Substitutions in a minibinder directed at a DUF2528 family protein

The starting design was an 85-residue minibinder, and its target was a DUF2528 family protein from Flavobacteriaceae. All structures and binding outcomes described here came from prediction, not from measurement.

Target sequence: MAIKKYTIEYDNWECVIQFNTEKFTEALLNECLNFFVWQYDKKGDLYAEYAKKLAKQVLHLSMDYNKQGIINNFDEEGYPSLKGKDGVKLVSCDTWTFEDDFFTIINAE

Starting design: GEITLKDYIRAVFQQRKDGSPYIIVIDNDAKERQDVADVIVYKDGSFTLVYKPGVKLSPDLEEYVRETASRGVRRMVRRAARRNQ

In silico complex, binder last:
Amino acid sequence: MAIKKYTIEYDNWECVIQFNTEKFTEALLNECLNFFVWQYDKKGDLYAEYAKKLAKQVLHLSMDYNKQGIINNFDEEGYPSLKGKDGVKLVSCDTWTFEDDFFTIINAE
Amino acid sequence: GEITLKDYIRAVFQQRKDGSPYIIVIDNDAKERQDVADVIVYKDGSFTLVYKPGVKLSPDLEEYVRETASRGVRRMVRRAARRNQ
């Protein structure tokens, strides 16, 4: 199937990343995977593994930007555009934030 | 004033300690946050937004808020289903 779509969850955060495999081919995928030194399941679904890699960077940017802002600021070396022109699209994403009220002191000396 | 959608305007799905869900809009440029709506979740998984008095959001920001609530509610419902297994 030419379109592969993944929902990636991290705690209370999720995003949806879509690949057009006719543009973002297996050859390009393997080049992108090999650009980095990182842990992934080399015997699994490689598009899903790469989606998780992209989601980690999306998560980081979601502390500062909404979806369009993430797309506009997704300029880290080794990553494709998320607009879909290169076959990789950020379809949706949550915002990550830290709530002051969720920090608690569990030990004080 | 009306809050308009910019790249640095973020909508966040949150839950209070009692579990009641609500939406915050954060302006990263102005360093401001505002509780904009409560989320009323029904047993069938549908929801409605109840905006706080005086909140004015542009139409595209209202849509973004609705999308944010939809994702949050879906996650809540999914997690509740897992706990009942």

The binder met the target mainly through two elements. Its first strand and the preceding loop lay against target residues 62–72 and 95–99, forming backbone hydrogen bonds to target N66 and T95, while binder R10 bridged the two stretches. Its helix placed Y64 against target N66 and T95 and presented R71, R74, R75, R78 and R79 to an acidic patch around target E9, E14 and D94.

1. Variant D7A+Y8A+R10K+Y64H was predicted to bind less well than the starting design and was dropped. Binder A7 lacked the aspartate's contacts with target G69 and N72, K10 lost the hydrogen bond to the target S62 backbone, and H64 lost the one to target T95. Any of these losses could have contributed.

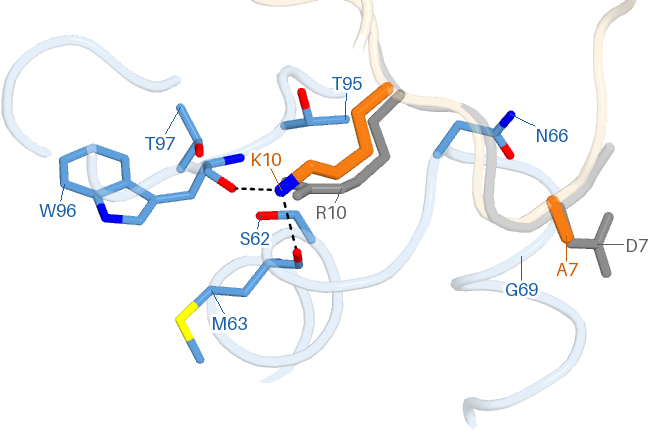
R10K and D7A are shown near target S62, N66, G69 and W96, with old side chains gray, new ones orange and target residues blue. Dashes in these pictures mark polar contacts in a single prediction; the text follows the consensus of the predictions, so the two can differ.

2. Computationally, the binder carrying D7N+Y64F bound unfavorably compared with the starting design, which was retained. Binder N7 rested against target Q68 and G69 but no longer bonded to target N72. Binder F64 still packed against target N66 but had no hydroxyl to offer target T95. The missing hydrogen bonds were a plausible cause.

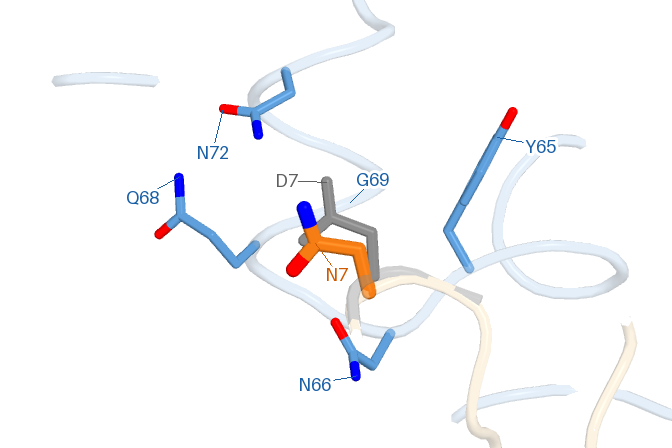
D7N is shown beside target N66, Q68, G69 and N72.

3. The I9V+V12A variant gained predicted affinity and became the best design so far. Both substitutions shortened side chains on the first strand. Binder V9 kept the backbone hydrogen bond to target N66, and A12 touched target T95 but no longer T97. Binder Q14 gained a hydrogen bond to target T97 and lost its packing against target E99. The alanine may have made room for that bond, but neither substitution was tested alone.

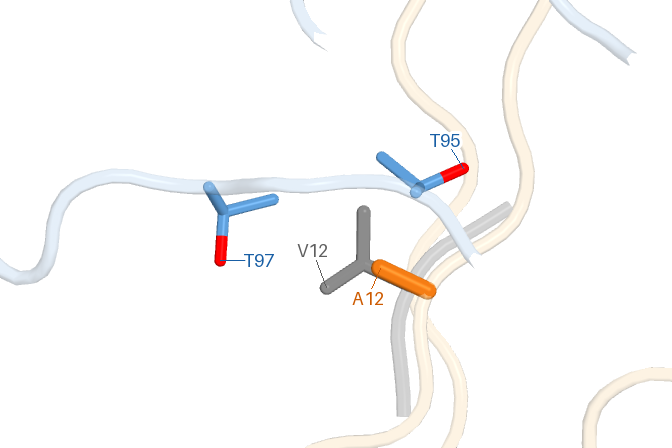
V12A is shown beside target T95 and T97.

4. With D7Q+Y8R swapped in, the binder was expected to bind much like the best design so far, which stayed in place. Binder Q7 preserved the aspartate's contacts, and both new loop residues packed against target Y65, which binder Y8 had only grazed. The added contact brought no clear benefit.

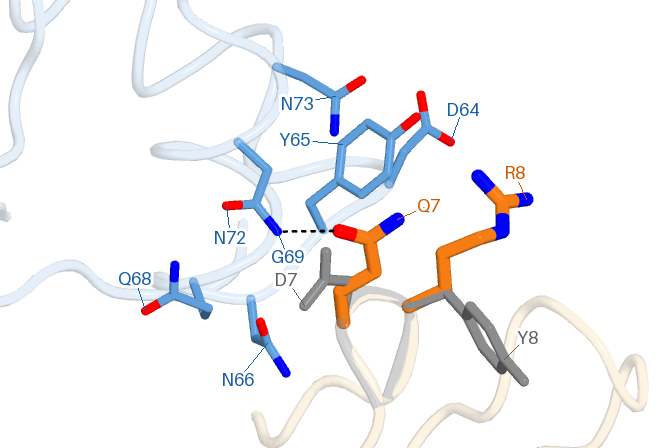
D7Q and Y8R are shown with target D64, Y65, G69 and N72.

5. Variant D7Q+S46T behaved in the model as a compromised binder and was set aside. Binder Q7 made the same contacts as in step 4, while position 46, on the fourth strand, had no lasting contact with the target as either serine or threonine. The contacts did not explain the decline.

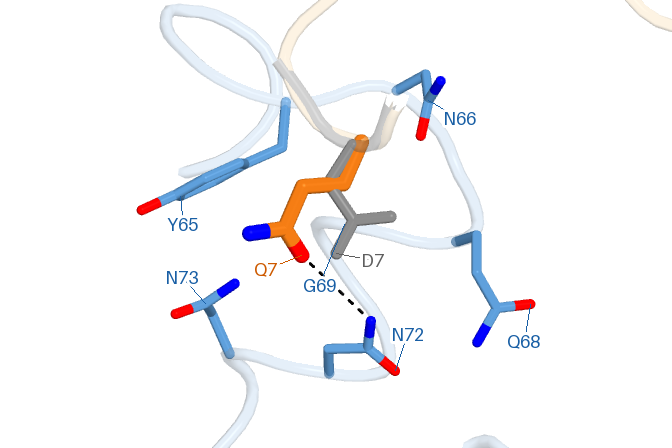
D7Q is shown with target Y65, N66, G69 and N72.

6. Computationally, the binder carrying D7Q+Q14K bound comparably to the best design so far and was not adopted. Binder Q7 again reached target Y65. On the first strand, K14 kept the hydrogen bond to target T97 and replaced the one to target E99 with a salt bridge. Binder R33 lost its own bridge to that glutamate, so one ion pair may simply have stood in for another.

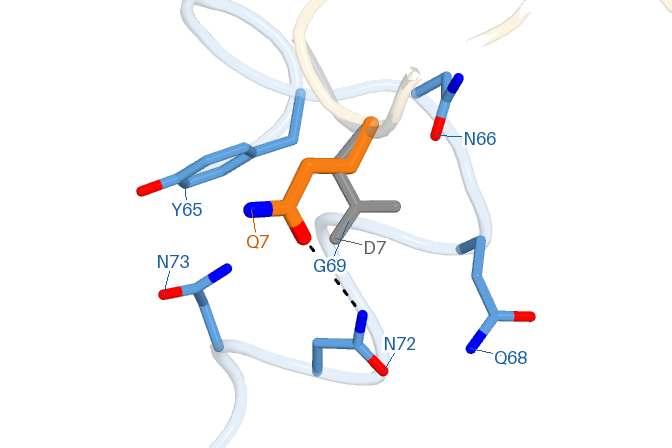
D7Q is shown among target Y65, Q68, G69 and N72.

7. The Y8R+Q14K variant gained affinity in the prediction, and both substitutions were carried forward. Binder R8 packed against target Y65, and K14 again took over target E99 from binder R33. Added positive charge plausibly suited this acidic surface. Neither substitution had given a gain when paired with D7Q, so the benefit may have required both.

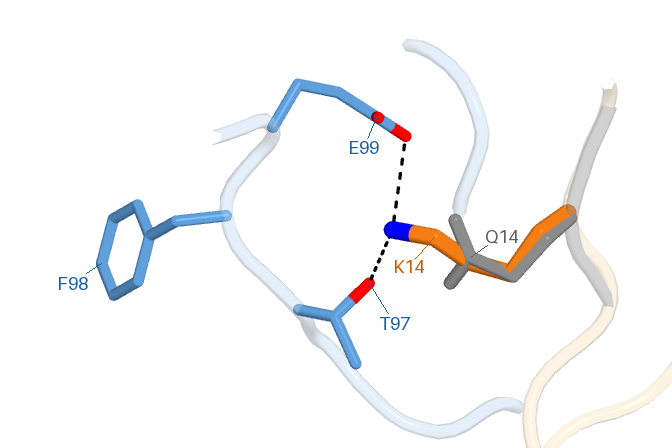
Q14K is shown with target T97, F98 and E99.

8. Swapping in L5V+A11L left a much weaker predicted binder, which was discarded. Binder position 5 only brushed target N66 before and after, and L11 kept the backbone hydrogen bond to target T95. In the helix, however, binder Y64 lost its bond to target T95 and binder R75 its salt bridge to target E14. A bulky leucine on the strand may have disturbed the seating of the helix.

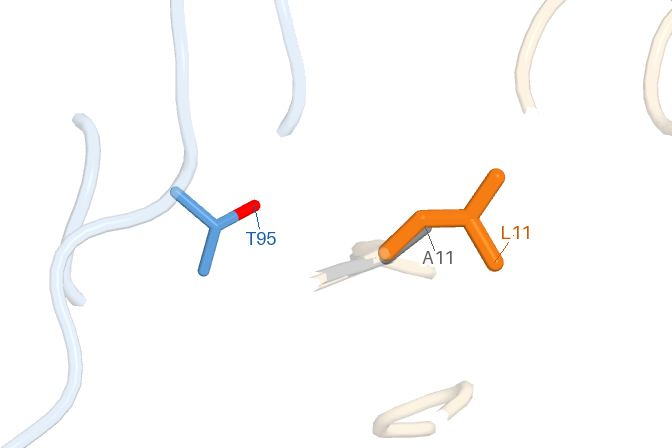
A11L is shown beside target T95.

9. Variant A11N+K17Y+Y64H+R78K behaved in the model as a severely compromised binder and was not kept. Binder N11 retained the backbone bond to target T95, but H64 lost the tyrosine's hold on target N66 and T95. Binder K78 no longer formed a salt bridge with target E9, and Y17 lost a marginal contact with target D101. The damage could not be assigned to any one substitution.

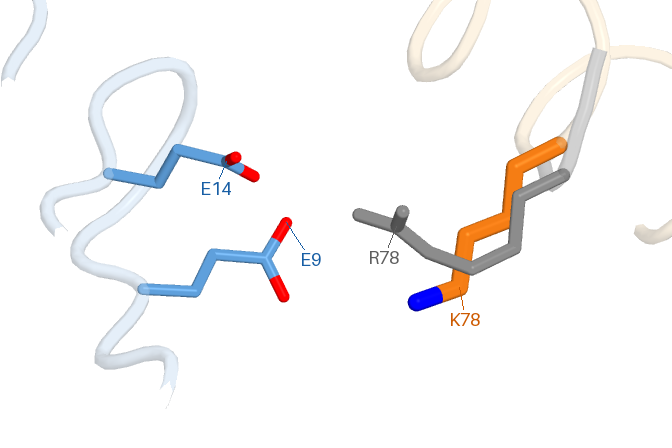
R78K is shown with target E9 and E14.

10. Computationally, the binder carrying I3L+K6G+V9I+N28S bound about as well as the best design so far, which was retained. Binder positions 6 and 9 bonded to target N66 through their backbones, which probably explained their tolerance. Binder position 3 stayed out of steady contact, and S28, like the asparagine, hydrogen-bonded to target D64. That isoleucine returned to position 9 without evident cost hinted that V12A had mattered more in step 3.

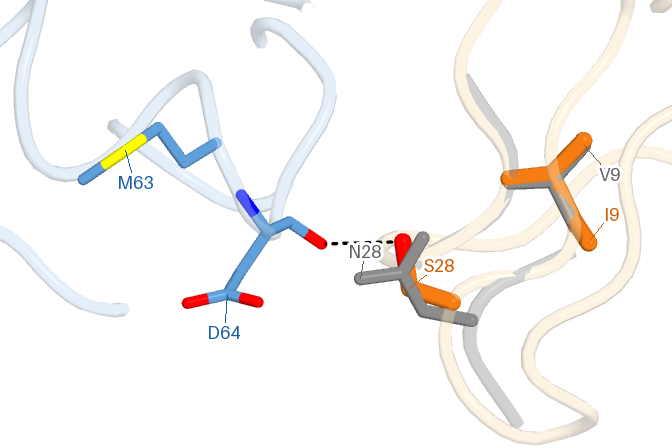
N28S and V9I are shown with target M63 and D64.

11. The A12L+R75G variant suffered a large loss of predicted affinity and was dropped. Binder R75 had bonded to the target N12 backbone and paired with target E14 and D94, and glycine did none of this. Glycine also tends to destabilize helices. Binder L12 reached target T97 while K14 lost its bond there, consistent with the crowding suggested in step 3.

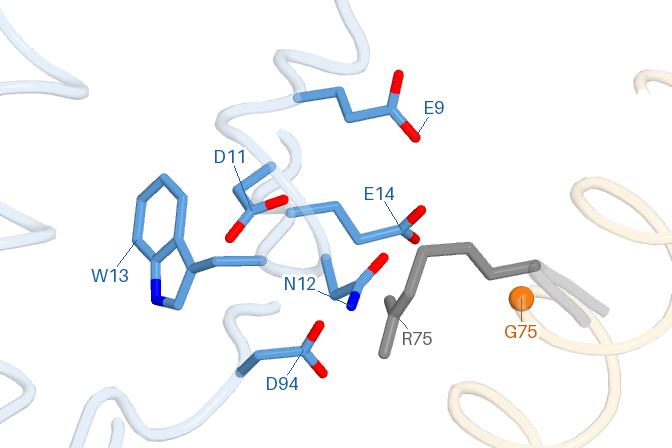
R75G is shown with target N12, E14 and D94.

12. With R8N+K14Q swapped in, the binder ended up weaker in the prediction, and the pair was rejected. Binder N8 still lay against target Y65, Q14 hydrogen-bonded to target T97 and E99, and binder R33 recovered its bridge to target E99. Since contact was largely preserved, the loss of positive charge was a likely explanation.

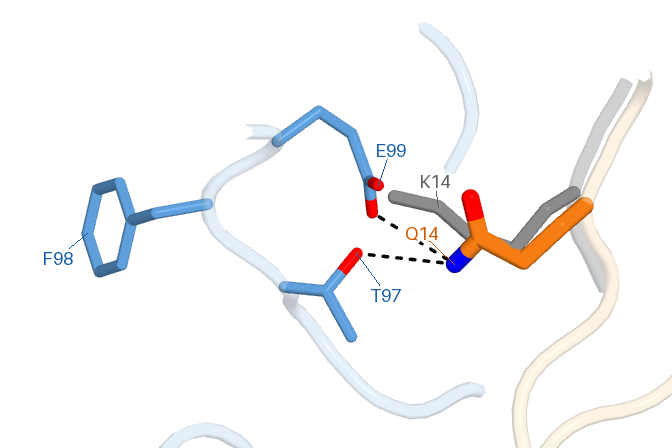
K14Q is shown with target T97, F98 and E99.

13. Variant K6N+D7Q+A30K+R82E behaved in the model as an improved binder and became the best design so far. Binder N6 kept the backbone bond to target N66, and Q7 added packing against target Y65. Nearby, binder R8 gained a hydrogen bond to the target D64 backbone, and binder N28 packed against the same residue. Neither K30 nor E82 of the binder steadily touched the target. A closer fit of the loop may have helped, although D7Q had brought no gain in earlier combinations.

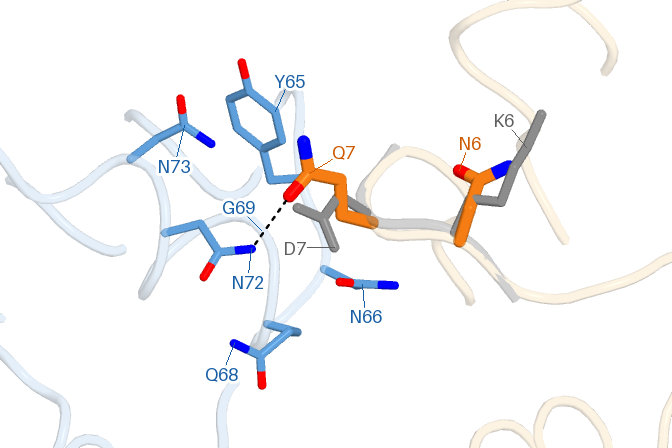
D7Q and K6N are shown with target Y65, N66, G69 and N72.

14. Computationally, the binder carrying A11L+K17L+R74E+R75H bound far less favorably than the best design so far and was discarded. Binder E74 lost the salt bridge to target E14 and put a negative charge near the acidic patch. Binder H75 hydrogen-bonded to target E14 but gave up target N12 and D94. Binder L17 lost only a glancing contact, and L11 kept its backbone bond. The altered helix charge probably hurt, though step 8 also cast suspicion on A11L.

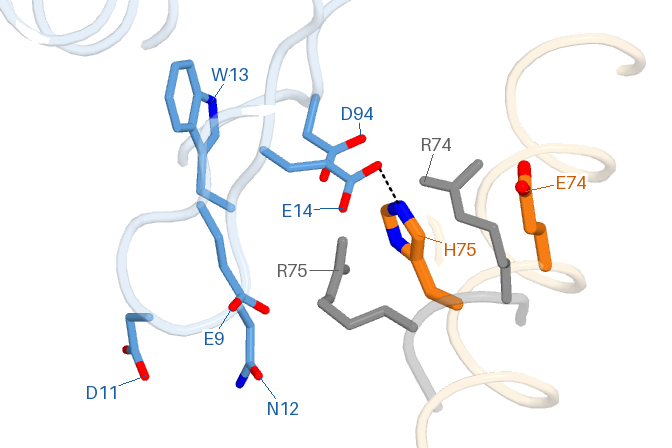
R75H and R74E are shown with target N12, E14 and D94.

15. The R8N+K14Y+I24Q+R71I variant lost a great deal of predicted affinity and was not adopted. Binder I71 still touched target E14 but could neither pair with target D94 nor bond to the target C93 backbone. Binder Y14 traded the salt bridge to target E99 for packing against target F102, N8 scarcely reached target D64 and Y65, and Q24 made no steady contact. Removing several positive charges facing an acidic surface was the probable cost.

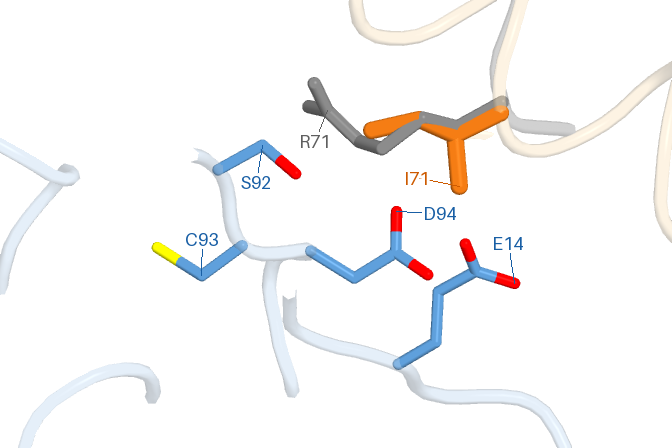
R71I is shown with target E14, S92, C93 and D94.

16. Swapping in Q7N+R10Y gave a binder expected to be much weaker, and it was set aside. Binder R10 had bonded to the backbone of target S62, M63 and W96. Tyrosine kept much of the packing but only the bond to target M63, presumably because a hydroxyl cannot replace the spread of donors on a guanidinium group. Binder N7 also lost contact with target Y65 and N72.

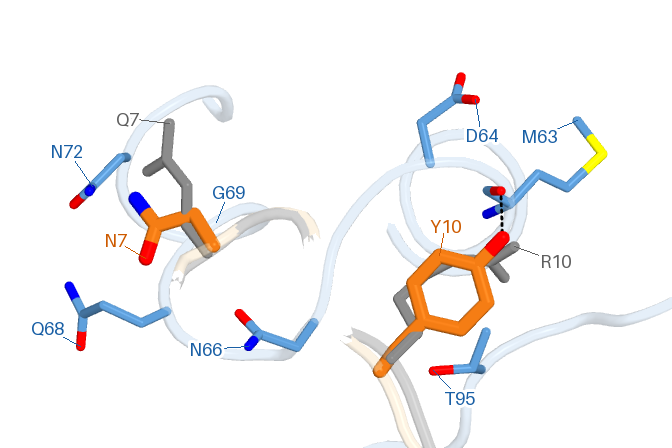
R10Y and Q7N are shown with target M63, N66, N72 and T95.

17. Variant N28Y+R71A behaved in the model as a badly compromised binder and was dropped. Binder A71 only skimmed target D94, forfeiting that salt bridge and the contacts with target C93 and E14. Binder Y28 lost the loop's hydrogen bond to the target M63 backbone and hardly met target D64. Together with step 15, this suggested that binder R71 was important, although it was never changed alone.

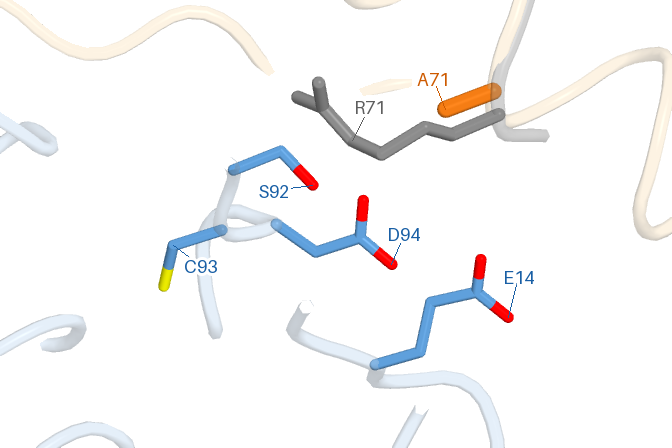
R71A is shown with target E14, S92, C93 and D94.

18. Computationally, the binder carrying Y64F+R71K+R75Q+R78Y bound far less favorably than the best design so far, which stood. No reliable placement on the target emerged, so the new contacts could not be described. The replaced helix residues had engaged target T95, D94, E14 and E9, among others, and altering them together probably removed too much anchorage.

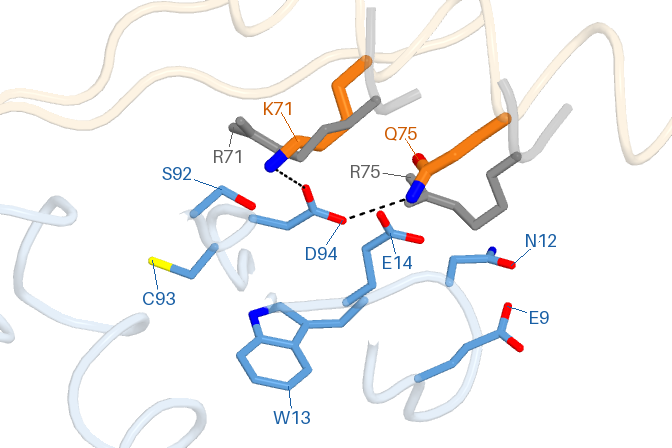
R75Q and R71K are shown with target N12, E14, C93 and D94.

The best design overall was that of step 13, which carried K6N+D7Q+Y8R+I9V+V12A+Q14K+A30K+R82E. It was predicted to bind far better than the starting design, and its interface was modelled with confidence.

Final design: GEITLNQRVRAAFKQRKDGSPYIIVIDNDKKERQDVADVIVYKDGSFTLVYKPGVKLSPDLEEYVRETASRGVRRMVRRAAERNQ

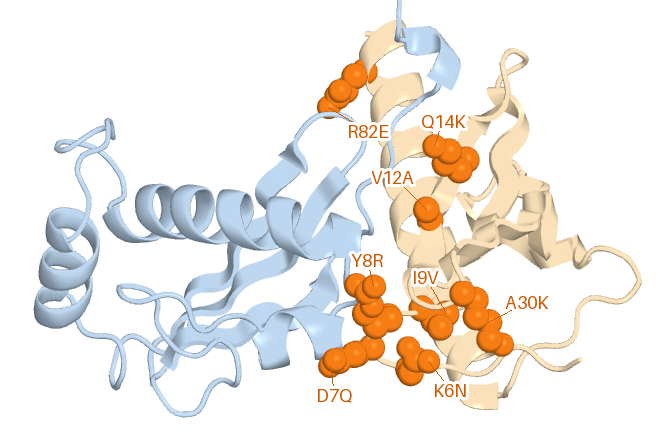
The final complex is shown with the target pale blue, the binder pale orange and the side chains that differ from the start as orange spheres.

The predictions favored a binder that met this target's carboxylates and exposed backbone with positive, hydrogen-bonding side chains, although combined substitutions left individual roles a matter of inference. On the binder's helix, that meant arginines at 71, 74, 75, 78 and 79, facing target E9, N12, E14 and D94, and a tyrosine at 64 to bond with target T95. On the first strand, it meant arginine at 10, small residues at 11 and 12, and lysine at 14 opposite target E99. In the preceding loop, the favored combination had glutamine at 7 and arginine at 8 against target Y65, while binder positions 6 and 9 acted through the backbone and tolerated the changes tried. The predictions disfavored designs that enlarged binder position 11, replaced R10 or Y64, put alanine or asparagine at 7, or stripped the helix of its target-facing arginines.